Q: What is the target?

A: It is HmrR, a helix-turn-helix transcriptional regulator from Sinorhizobium medicae.

Q: Here is its sequence: MNIGEASKVSGVSSKMIRYYEQIGLISPAVRTASSYRTYGDNDVHTLRFIRRARDLGFSVEQIKELLALWRDRSRASSDVKAVALEHIAELERKIAAIQDMTRTLKHLASHCHGDGRPDCPIIEEMAKGGGAAKTEINPRFGVASLK

And here is the starting minibinder: SLISKLIEAGIIKLRILRFMVQDEREARRRRGEIDDDEEEEFSDMIDFLEIAEIQLEDMLRNQ

A model of the two together, with the target as the first chain:
């Protein structure tokens, strides 16, 4: 099939198909006698794999590793699982950091009057921790110790 | 390093923006509010964002 057909069935734009070839994520396309790119079912399956993995946030280097594992008939499923679990852990760390920011702001907002009074926990939180060698709530955005 | 953390933040921001553009395109498709020129503009923007994301990934790997 031509690049336009491969684009439609894979969900990868023709521009991105050419880009993936350029960066070595996929092999150079087989060409017709007229030098047009041609694609088979395996190419479409590879492009669909790449599309899904990119949408899950995998890097190009991680996808190269996953494609190598997919093609390896002697692969251990534990190797594929290990790549996925490492990525899940990375994503979970990022989610936790964002959730901590959200919780801190929700807490501060719930204790802010939202009126003309000058006392505001949101401003107080932003103003604290200046000048210390290390911040008092270093990698956590939540509640500090009770005592 | 600080530079590596900034590159990682950039990758995340580009990915979020790409998903937001994809979601907006899909929403317009469902409403029938998208023509062929707009489809191409969305596709070009989505592709640009993904290419930029990949270039930052490569920069991070070479840190």
């Amino acid at each position: 099939m031509n690049i336009g057909e491969a684009s439609k069935v894979s969900g990868v734009s023709s521009k991105m198909i050419r880009y993936y070839e350029q960066i070595g994520l996929i092999s150079p396309a087989v060409r017709t006698a007229s030098s047009y790119r041609t694609y088979g079912d395996n190419d479409v399956h590879t492009l669909r794999f790449i599309r899904r993995a990119r949408d899950l946030g995998f890097s190009v280097e991680q996808i190269k590793e996953l494609l190598a594992l997919w093609r390896d008939r002697s692969r251990a499923s534990s190797d594929v699982k290990a790549v996925a679990l490492e990525h899940i852990a990375e994503l979970e760390r990022k989610i936790a950091a964002i959730q901590d920011m959200t919780r801190t702001l929700k807490h501060l907002a719930s204790h802010c009057h939202g009126d003309g009074r000058p006392d505001c926990p949101i401003i107080e939180e932003m103003a604290k921790g200046g000048g210390a060698a290390k911040t008092e709530i270093n990698p956590r955005f939540g509640v500090a110790s009770l005592k | 390093s600080l530079i590596s953390k900034l590159i990682e933040a950039g990758i995340i921001k580009l990915r979020i923006l790409r998903f937001m553009v994809q979601d907006e395109r899909e929403a317009r498709r469902r409403r029938g509010e998208i023509d062929d020129d707009e489809e191409e503009e969305f596709s070009d923007m989505i592709d640009f964002l993904e290419i930029a994301e990949i270039q930052l990934e490569d920069m991070l790997r070479n840190q």

Where do they meet?

A: The target's site combines nonpolar M16, Y19 and V60, basic R51 and R54, acidic D55 and E61, and a loop spanning G57 to S59. On the binder's second helix, I51 and I54 cover the nonpolar patch, while E50, E53 and E57 pair with target arginines. Its first helix lies against target D55, G57 and K94. All structures and binding effects here are computed, not measured.

Q: What does the first trial, binder edits Q55W+E57N+R61H, do?

A: It gives a large predicted loss. No reliable pose emerges, so the new contacts are unknown. Removing the salt bridges from binder E57 and R61 to target R54 and E61 is a plausible cause, though the bulky tryptophan may contribute.

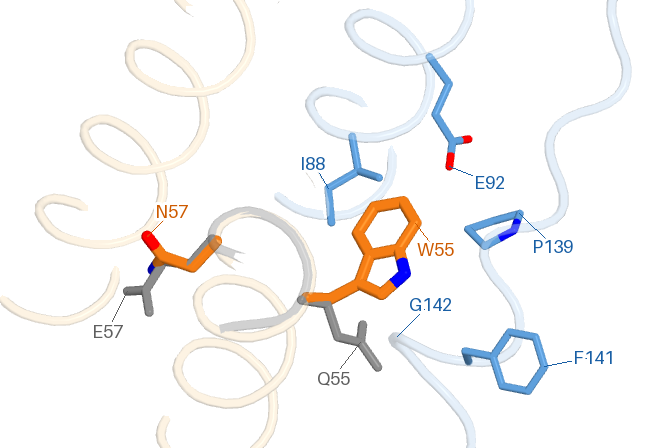
Q55W and E57N, with the old binder overlaid on the new pose, showing old side chains in gray, new ones in orange and target I88, E92, P139, F141 and G142 in blue. Only one of the repeated predictions is pictured each time, with dashes for its possible hydrogen bonds; the description keeps to bonds found in a majority of the models.

Q: What about L6I+I12L+R61K?

A: The prediction is essentially unchanged. Binder L12 still meets target K94, and K61 preserves the salt bridge. Added contacts with the target's tail, including G142 and V143, bring no evident benefit.

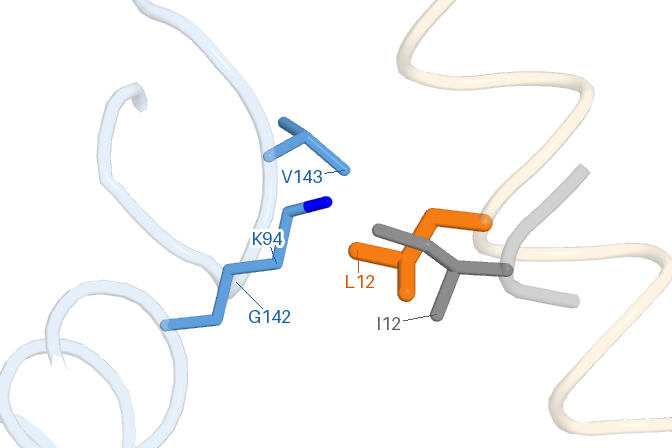
I12L with target K94, G142 and V143.

Q: And I12D+R15Y+R18W+I54V?

A: The modelled interface deteriorates sharply, and the binder's placement becomes uncertain. Binder R18 can no longer form its salt bridge with target D55, and valine offers less bulk than I54 to target Y19 and V60. Any of the four edits could be responsible.

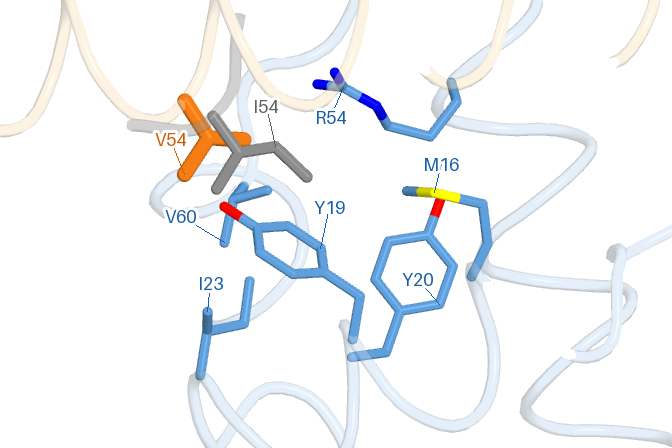
I54V with target M16, Y19, Y20, I23, R54 and V60.

Q: How does L6I+R15F+R25Q+E41R fare?

A: It comes out ahead in the prediction and becomes the current lead. Binder R15 hydrogen-bonds to the backbone of target G57 but sits near the like charge of target R54, whereas F15 rests against target D55 and G57. Trading repulsion for packing may explain the gain. The other edited positions make no lasting contact, but their share is not separated.

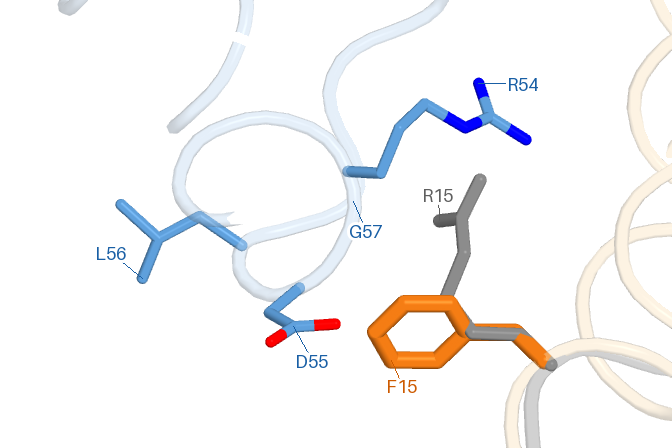
R15F with target R54 through G57, the old binder overlaid on the new pose.

Q: What happens with F15N?

A: The predicted effect is strongly negative. Asparagine only grazes target G57 and K94, losing the ring's packing. This single edit suggests that binder position 15 needs a broad surface to lay against the target.

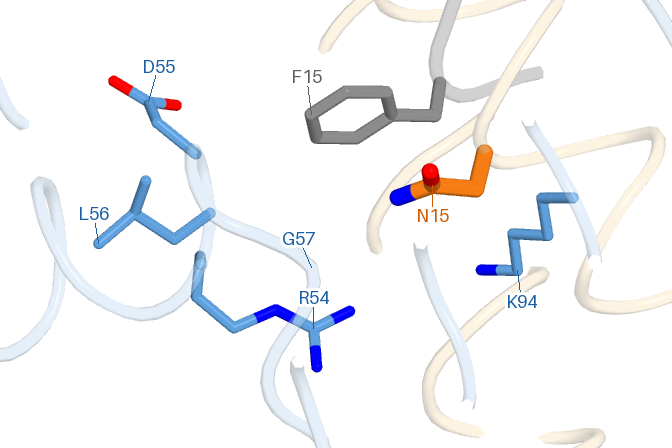
F15N with target R54 through G57 and K94.

Q: And R61K alone?

A: The prediction stays level, so the edit is not kept. Lysine reproduces arginine's packing and salt bridge with target E61, suggesting that either positive side chain serves.

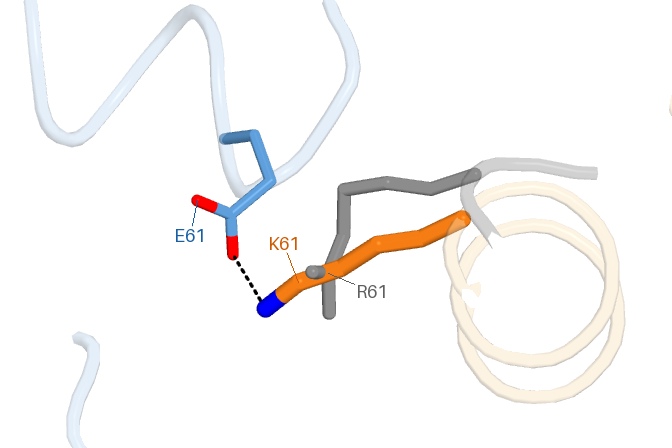
R61K with target E61.

Q: What does I12L+A52S+Q55K do?

A: A slight predicted gain makes it the current lead. As before, binder position 12 meets target K94, position 52 has no stable contact, and position 55 brushes target Y19. The contacts do not explain the gain.

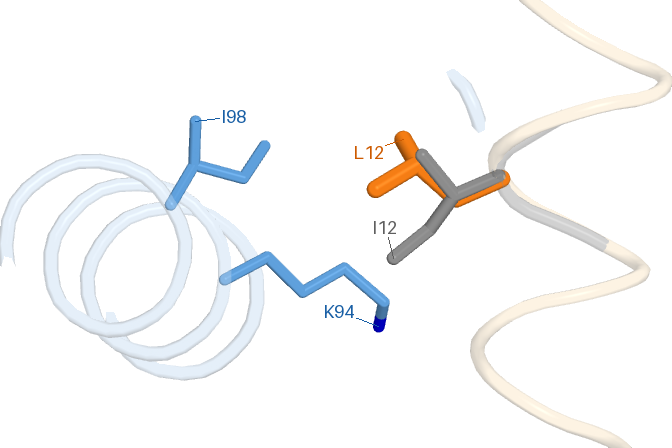
I12L with target K94 and I98, the old binder overlaid on the new pose.

Q: And K55Y?

A: The predicted effect is neutral, and the current lead stands. The faint contact with target Y19 disappears, while binder L2 picks up the target's tail.

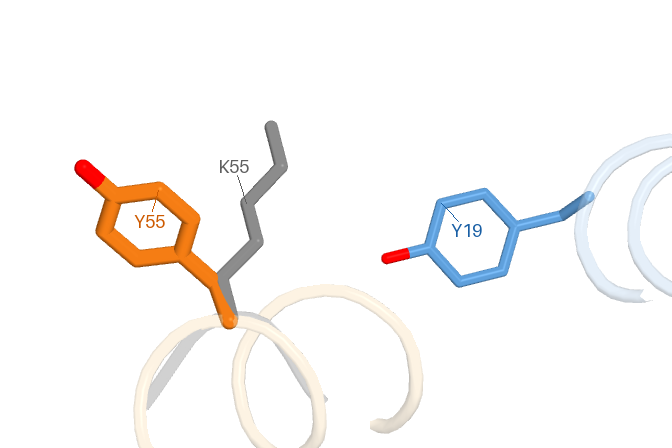
K55Y with target Y19.

Q: How about I6L+L12I+K55Q?

A: These reversions come out about even and are not kept. Contacts at the edited positions stay alike. Elsewhere, salt bridges form with target K94 and K15 while the one with target E61 is lost.

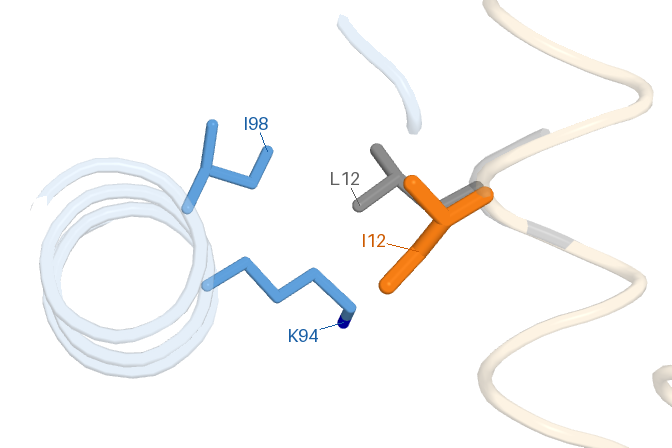
L12I with target K94 and I98.

Q: What follows from I6L+K13Y+D58A?

A: Little changes in the prediction, so the current lead stays. None of these positions holds on to the target before or after, and a new salt bridge from binder E8 to target R93 yields no clear advantage.

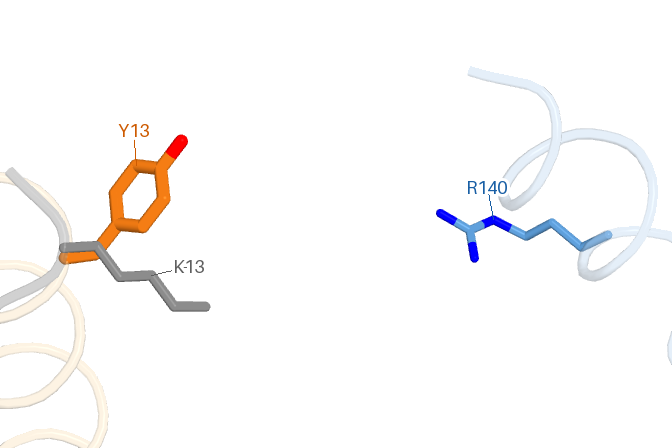
K13Y with target R140.

Q: And I6Q+D47L+I51L?

A: It falls far behind in the prediction, without a dependable pose. In the current lead, binder D47 hydrogen-bonds to target S13, and I51 fits against target M16 and Y19. Leucine cannot make that bond and branches differently from isoleucine, so either change may matter.

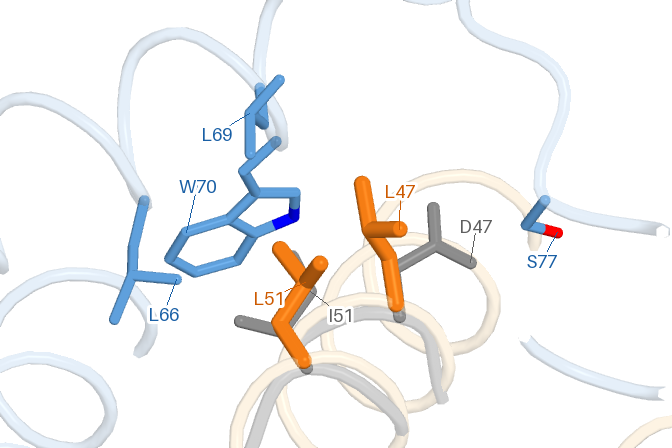
I51L and D47L with target L66, L69, W70 and S77, the old binder overlaid on the new pose.

Q: What about L12Q+D47S+E57Q?

A: The predicted loss is large, and the pose is again unresolved. The edits remove acids beside target K15 and R54 and make the residue against target K94 polar. Poorer charge matching is plausible, but no edit is isolated.

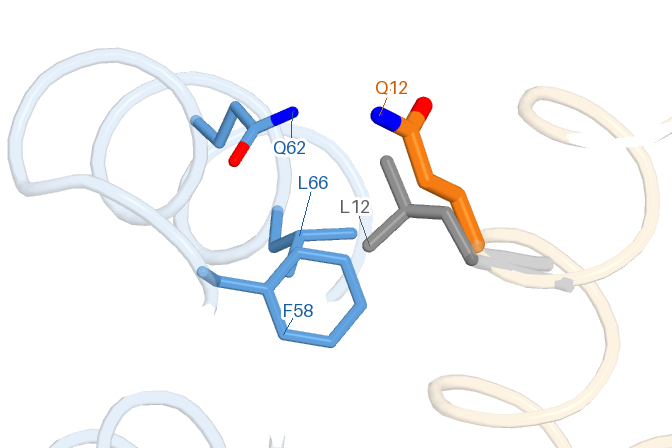
L12Q with target F58, Q62 and L66, the old binder overlaid on the new pose.

Q: How does F15Y fare?

A: It roughly ties in the prediction, so F15 stays. Tyrosine still covers target G57 and exchanges packing against target D55 for a hydrogen bond to its backbone. Either aromatic ring seems to suit this spot.

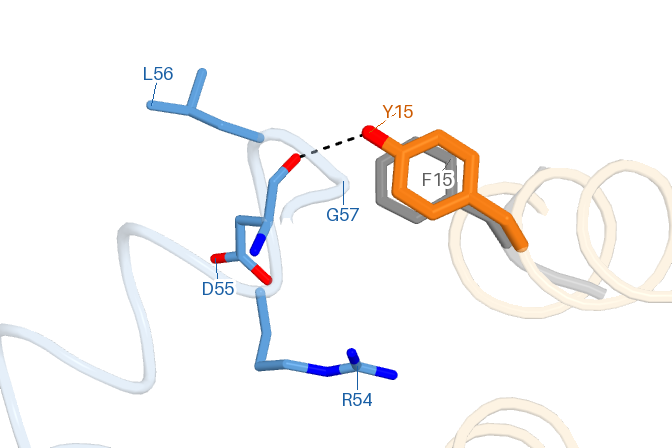
F15Y with target R54 through G57.

Q: And F15Y+M45L+E50A+R61A?

A: The modelled interface deteriorates greatly. Binder A50 still touches target M16 but loses the salt bridges to R51 and R54 and the hydrogen bond to Y20. Binder A61 loses hold of target E61. Since F15Y alone is neutral and position 45 makes no lasting contact, the alanines are the likeliest causes.

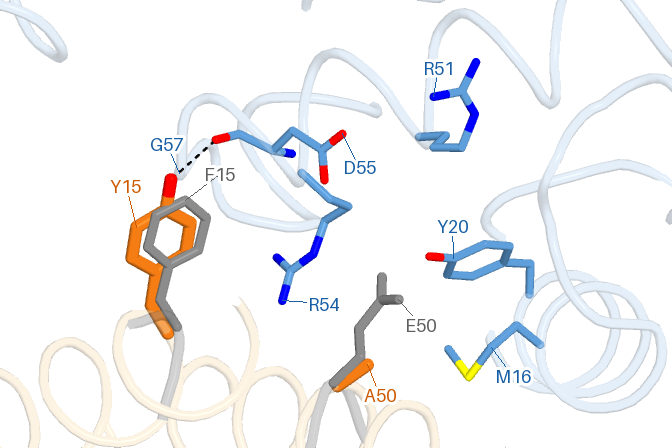
E50A and F15Y with target M16, Y20, R51, R54, D55 and G57.

Q: What does K13F+Q22E+E57D do?

A: Its predicted effect is negative. Binder E57 pairs with target R54 and hydrogen-bonds to the backbone of V60, whereas the shorter aspartate only skims target S59. Reach may therefore matter, though Q22E also gives up a faint contact with target D55.

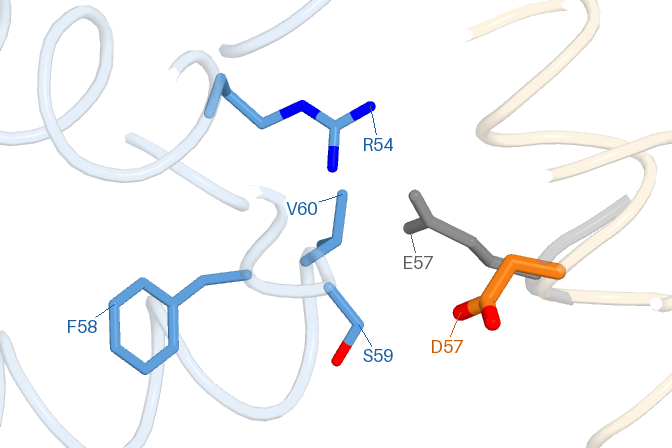
E57D with target R54, F58, S59 and V60.

Q: And F19L?

A: The modelled interface improves slightly, making this the current lead. By this stage binder F19 has no stable contact, while leucine lightly touches target D55. Binder F15 gains packing against target L56, and E50 against target Y20, so the smaller residue may let the helices settle better.

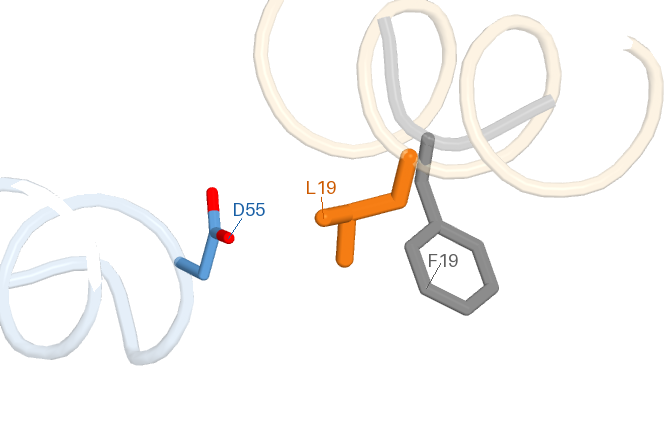
F19L with target D55.

Q: What about E57H?

A: It comes out behind in the prediction. Histidine still lies against target S59 but loses the R54 salt bridge and the V60 backbone bond, and binder I54 loses contact with target I23. Together with the aspartate trial, this suggests that both charge and length count.

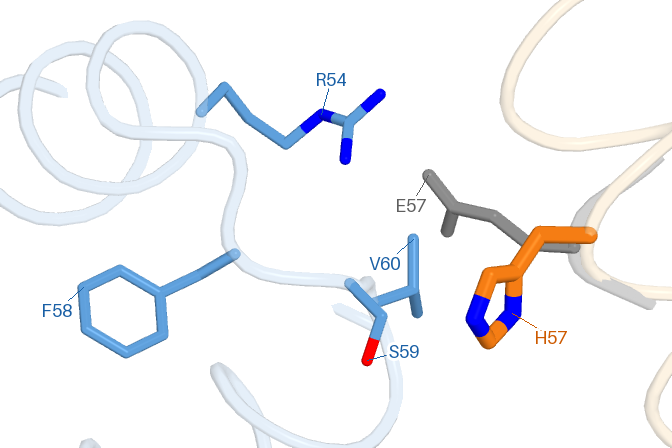
E57H with target R54, F58, S59 and V60.

Q: Which design is best overall?

A: The one carrying L6I+I12L+R15F+F19L+R25Q+E41R+A52S+Q55K, which is far ahead of the start in the prediction and has a confidently modelled interface. Its sequence is: SLISKIIEAGILKLFILRLMVQDEQEARRRRGEIDDDEEERFSDMIDFLEISEIKLEDMLRNQ

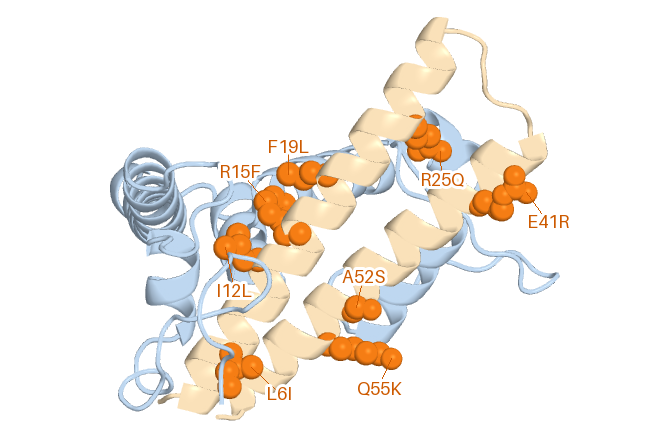
The whole final complex, with the target pale blue, the binder pale orange and side chains that differ from the start as orange spheres.

Q: What does this target want from a binder?

A: On the first helix, the predictions favor phenylalanine or tyrosine at binder position 15, against target D55 and G57. Leucine or isoleucine serves at 12, leucine has a slight edge at 19, and R18 pairs with target D55.

On the second helix, they favor keeping E50, E53 and E57 around the target's arginines, D47 beside target S13, I51 and I54 on the nonpolar patch, and arginine or lysine at 61 opposite target E61. Of these, only positions 57 and 61 are tested by single edits; the rest are inferred from contacts or combined edits.

The predictions argue against asparagine at binder position 15, shortening or neutralizing E57, and stripping the second helix of its interface charges. Extra contacts with the target's tail bring no predicted gain.